Designing a minibinder for a DUF3558 protein

The target is a DUF3558 domain-containing protein from Amycolatopsis.

Target sequence: MRRTLVLISASLLTLAACTTPNKGTPAPAGTTQSQAPPASSTDGVPKVTNPIDTARFKQAPCDTLTRAQIAELLGSEATSTPDLNAQSGPTCRWNVPEVSQASVSVTYIKANTAGLTAIYAKRNTTFPFFQPMESINGYPTVAYGLVDERSDGRCAIALGTSDQEVIDVAIAQSEKNIGKSDPCAAAHNVVSKVLDNLRKVN

Starting binder sequence: MKVEELEQDFKDYDDFLKFVKARVSKKFIEKVIKKTLKSFRKKHPSFQAGGNSEIIKLFFKDFRKMFIKEYKKELKK

Every structure and every effect on binding described here comes from computation, and none has been measured in an experiment.

1. What happens when the starting binder takes Y13L in helix 2 and R41W in helix 3? The modelled interaction gets weaker. Binder Y13 lies against target T126 and L146, whereas leucine reaches only L146. Tryptophan at 41 still rests on target R154, but replaces arginine's salt bridge to target E149 with a hydrogen bond and packing. The binder also shifts, trading contacts elsewhere, and neither mutation can be blamed alone. The starting design remains the running best.

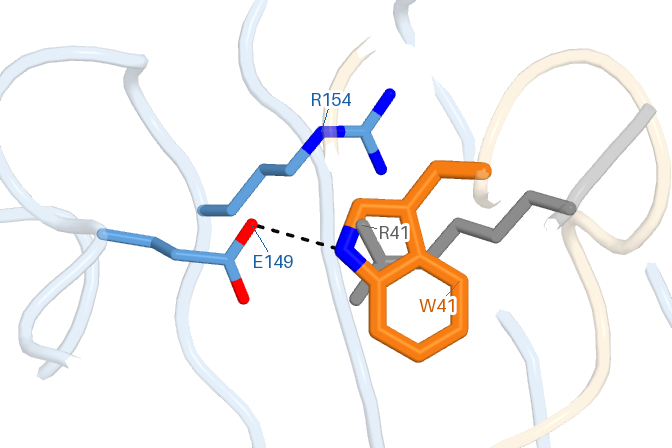
R41W beside target E149 and R154, with the old side chain in gray, the new one in orange and target residues in blue. These views use one predicted model apiece and draw its polar contacts as dashes; some don't hold up in repeat predictions, and the text doesn't count them.

2. Does reversing a charge in helix 1, with E7K, matter? Predicted binding is about the same. Neither glutamate nor lysine makes lasting contact with the target, which probably explains the indifference. The mutation is not kept.

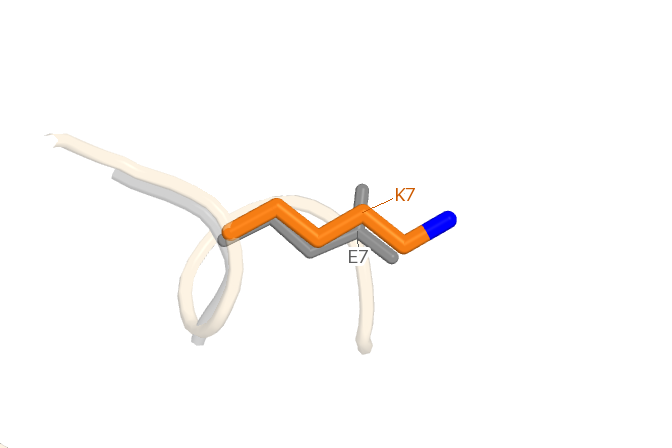
E7K, with no target residue near enough to be drawn.

3. What does F59E in helix 4 do? It leaves the modelled interaction essentially unchanged. Glutamate lies against target Q87 as phenylalanine does, suggesting that this contact needs no aromatic ring. Binder K34 loses its hydrogen bond to the backbone of target D148, and binder F63 leaves target L146, at no evident cost. F59 stays.

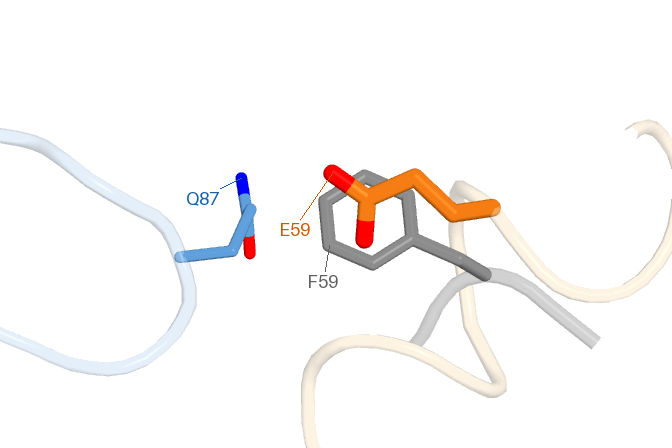
F59E beside target Q87.

4. How does R41Q in helix 3 fare? The mutant is a poorer predicted binder. Arginine forms a salt bridge with target E149 and lies against target R154 despite their like charges, while the shorter, neutral glutamine only grazes them. The loss of charge and reach is the likely cause, and R41 is retained.

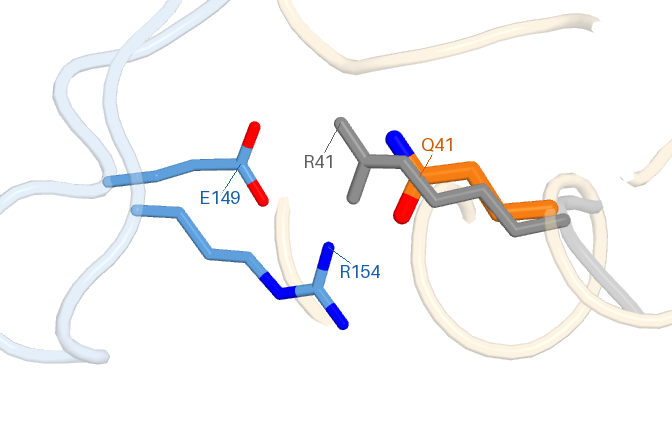
R41Q with target E149 and R154.

5. What if helix 4 takes a neutral amide, with F59Q? The predicted stability of the complex hardly moves. Glutamine hydrogen-bonds to target Q87 in place of the ring's packing, apparently an even exchange against this polar side chain. The starting design is still the running best.

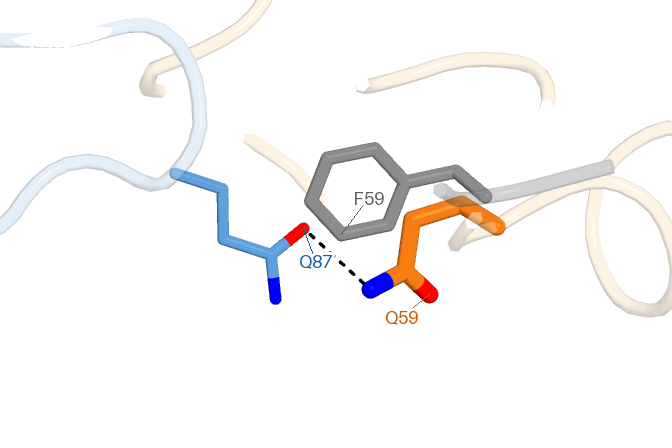
F59Q next to target Q87.

6. What follows from shortening a side chain in helix 3, with L37A? The mutation is predicted to destabilize the complex. Leucine brushes target L146, V147 and E149, and alanine keeps only the faint contact with E149. The binder shifts, gaining contacts through its Q48 and A49 but losing hydrogen bonds to target D83 and the backbone of target D148. Leucine may fill useful space despite its light touch, and it stays.

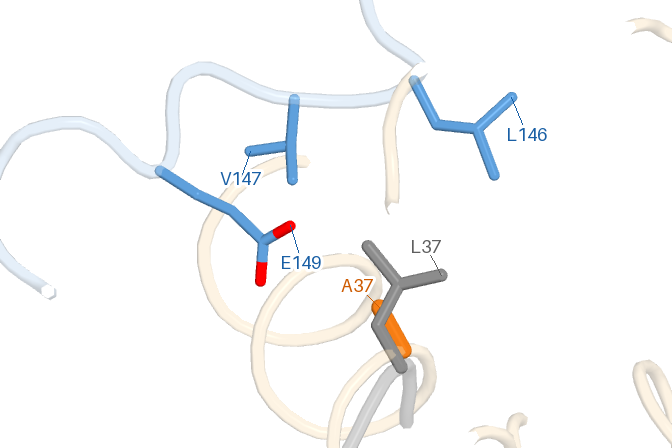
L37A with target L146, V147 and E149.

7. How do K34V and R41E, both in helix 3, act together? The modelled interaction gets far weaker. Binder K34 forms a salt bridge with target D152 and hydrogen bonds with target S151 and the D148 backbone. Valine offers only packing, against target V147 and D152. Glutamate at 41 gives up target E149 and pairs with target R93 and R154 instead, so new salt bridges do not guarantee a gain. Removing positive charges beside the target's acidic stretch plausibly hurts, although each mutation's share is unknown. Both are discarded.

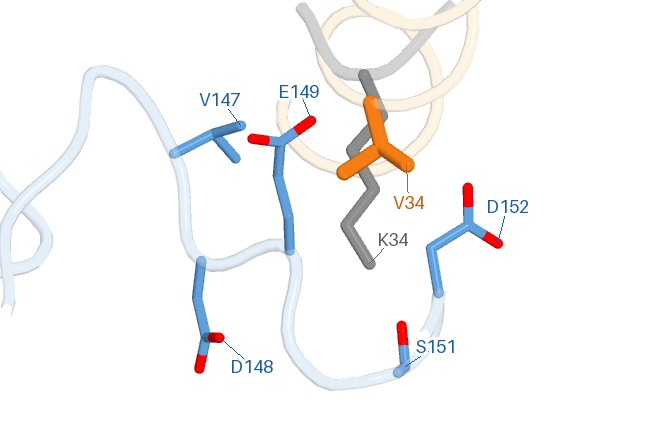
K34V with target V147, D148, E149, S151 and D152.

8. What comes of A49P, in the loop between helices 3 and 4? This mutant is a better predicted binder. Alanine only skims target D168, whereas proline settles against target F127 and Y144. Nearby, binder Q48 meets target T107, and the backbones of binder Q48 and G50 gain hydrogen bonds to target S88 and N112, respectively. Proline's ring suits aromatic surfaces, and its rigidity may also hold the loop in a useful shape. The mutant becomes the running best.

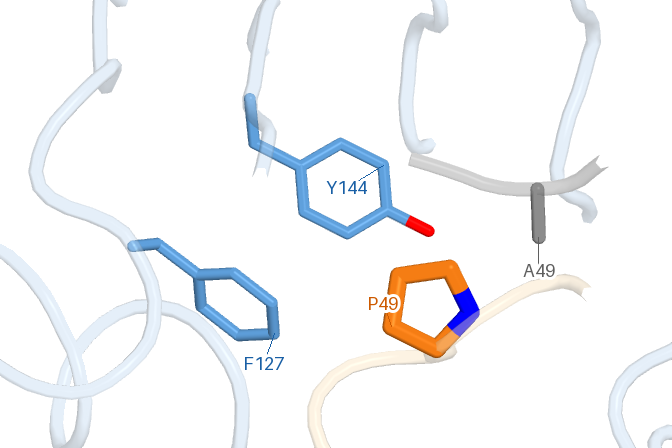
A49P with target F127 and Y144, the old binder overlaid on the new pose.

9. With P49 in place, what does L37A do? It is again predicted to destabilize the complex. In this design leucine rests against target L146, while alanine makes only glancing contact with target E149. Seeing the loss in both backgrounds supports a need for hydrophobic bulk here, and L37 is kept.

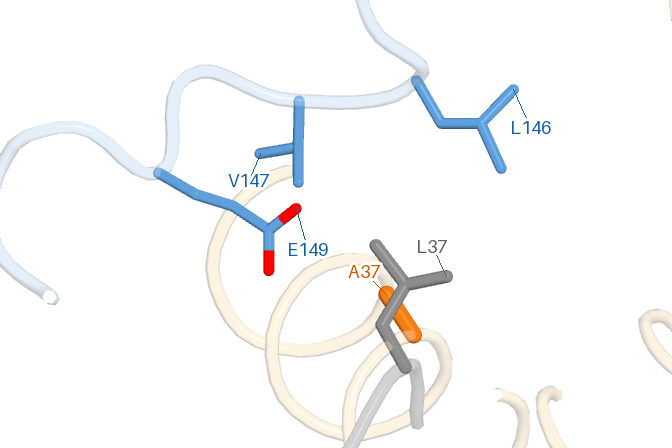
L37A shown alongside target L146, V147 and E149.

10. Does moving a side-chain branch in helix 4, with I55L, make a difference? Predicted binding stays about level. Isoleucine touches target A111, and leucine touches target S88 instead. One small packing contact seems to stand in for another, and the running best keeps I55.

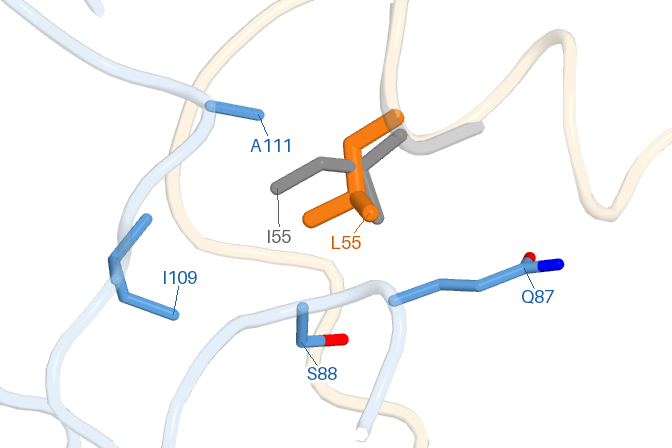
I55L among target Q87, S88, I109 and A111.

11. What about I56M, at the next position in helix 4? The modelled interaction gets stronger. The residue's own contacts do not explain this, since isoleucine grazes target T126 and L146 and methionine grazes only T126. Elsewhere, binder P49 and F59 gain packing against target L146, while F59 leaves target Q87 and binder I55 leaves target A111. The flexible, unbranched methionine may let its neighbours close around the target's leucine. I56M joins A49P in the running best.

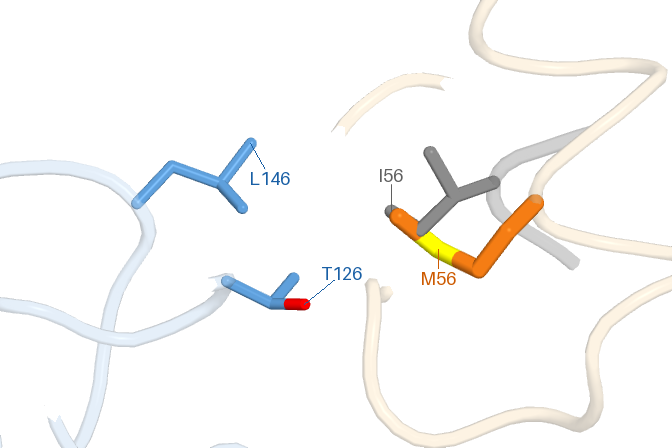
I56M with target T126 and L146.

12. What is the effect of adding a negative charge to helix 4, with S53E? There is no appreciable change in predicted binding. Serine has no persistent partner, whereas glutamate lies against target K122 and forms a salt bridge with it. The backbone of binder G50 gains a hydrogen bond to target Y144, but binder P49 loses target L146. These changes may cancel, or the bridge may add little because binder D14 already pairs with that lysine. The running best is unchanged.

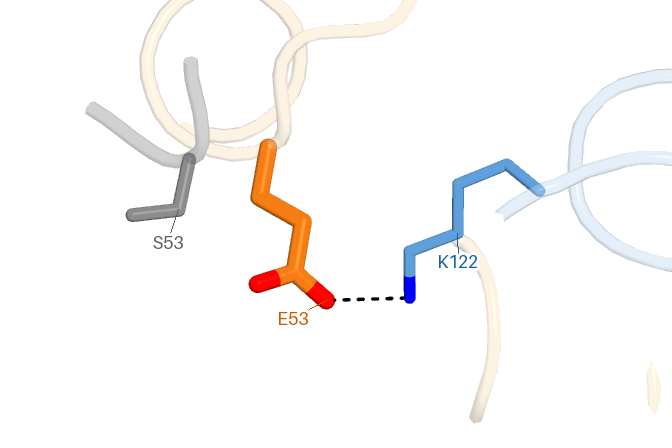
S53E beside target K122.

13. How does the complex respond to K18E in helix 2? Its predicted stability is much the same. Neither side chain engages the target steadily, so the reversed charge probably has little to act on. The mutation is set aside.

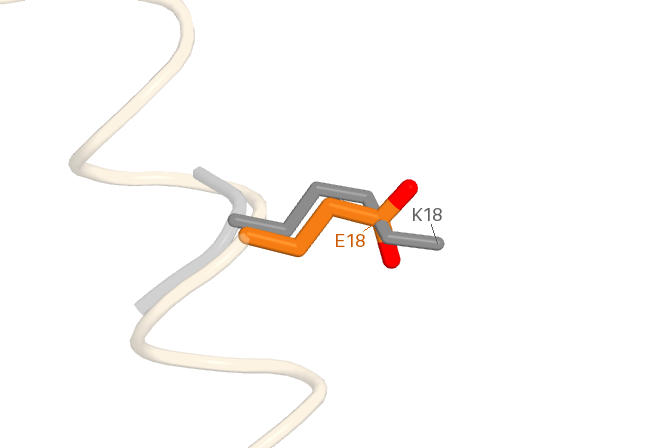
K18E, with no target residue close enough to show.

14. And if K18E and S53E are made together? The mutant is neither a better nor a poorer predicted binder. Binder position 18 still has no steady contact, and binder E53 again forms the salt bridge to target K122 that serine lacks. As with S53E alone, the binder's loop gains the hydrogen bond to target Y144 and loses proline's contact with target L146. The pair is not carried forward.

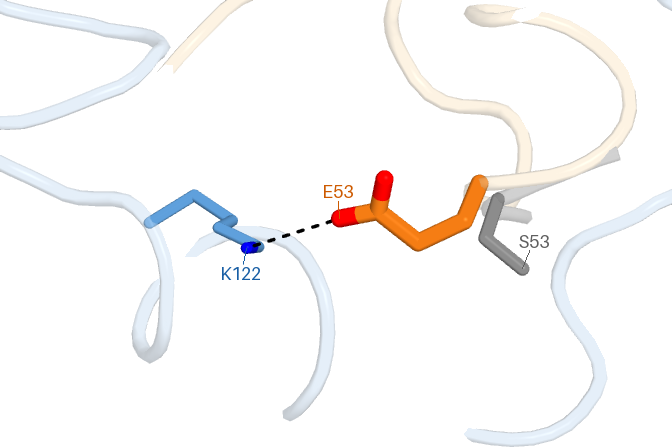
S53E in the double mutant, with target K122.

15. What results from combining S53E with Q8M, in the loop after helix 1? The pair is predicted to stabilize the complex. Direct contacts do not account for it: binder position 8 has no steady partner before or after, and E53 now only brushes target A111, with no salt bridge. Binder I33 and F47 gain packing against target L146, and the G50 backbone bonds to target Y144. Meanwhile binder K34 loses its hydrogen bond to target S151, and some packing against target T126 and T107 goes. Since S53E alone is neutral, Q8M seems to contribute indirectly, perhaps only in combination. Both mutations are kept.

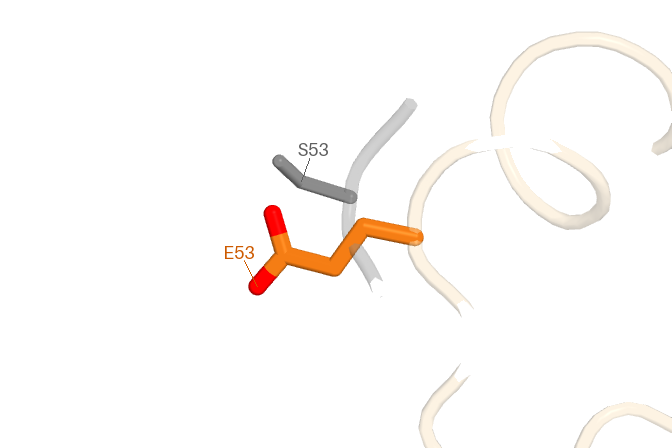
S53E in the mutant that also carries Q8M, with no target residue near enough to be drawn.

The overall best design carries Q8M, A49P, S53E and I56M. It is a far better predicted binder than the starting design, and its interface is modelled with confidence.

Final binder sequence: MKVEELEMDFKDYDDFLKFVKARVSKKFIEKVIKKTLKSFRKKHPSFQPGGNEEIMKLFFKDFRKMFIKEYKKELKK

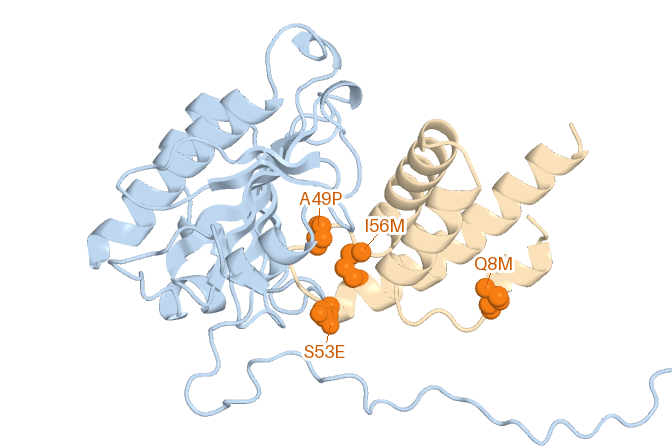
The whole final complex, with the target in pale blue, the binder in pale orange and side chains that differ from the start as orange spheres.

What does this target want from a binder? The predictions favor hydrophobic side chains gathered around target L146 and V147. In the final design, binder Y13, I33, F47, M56 and F59 all meet L146, while binder E30, I33 and K34 cover V147. They also favor proline at binder position 49, against target F127 and Y144, in a loop whose backbone hydrogen-bonds to target S88, N112 and Y144. Binder S46 and N52 add further hydrogen bonds from that loop.

Around this core, the predictions favor long, positive side chains at binder positions 34 and 41, paired with target D152 and E149. The acidic binder D14 pairs with target K122, though no mutant tests it. Changes to avoid are shrinking L37 to alanine, taking the charge from R41, and the combinations Y13L with R41W and K34V with R41E. Charge reversals away from the interface, at binder positions 7 and 18, bring no predicted gain, and neither does an added salt bridge from position 53 on its own.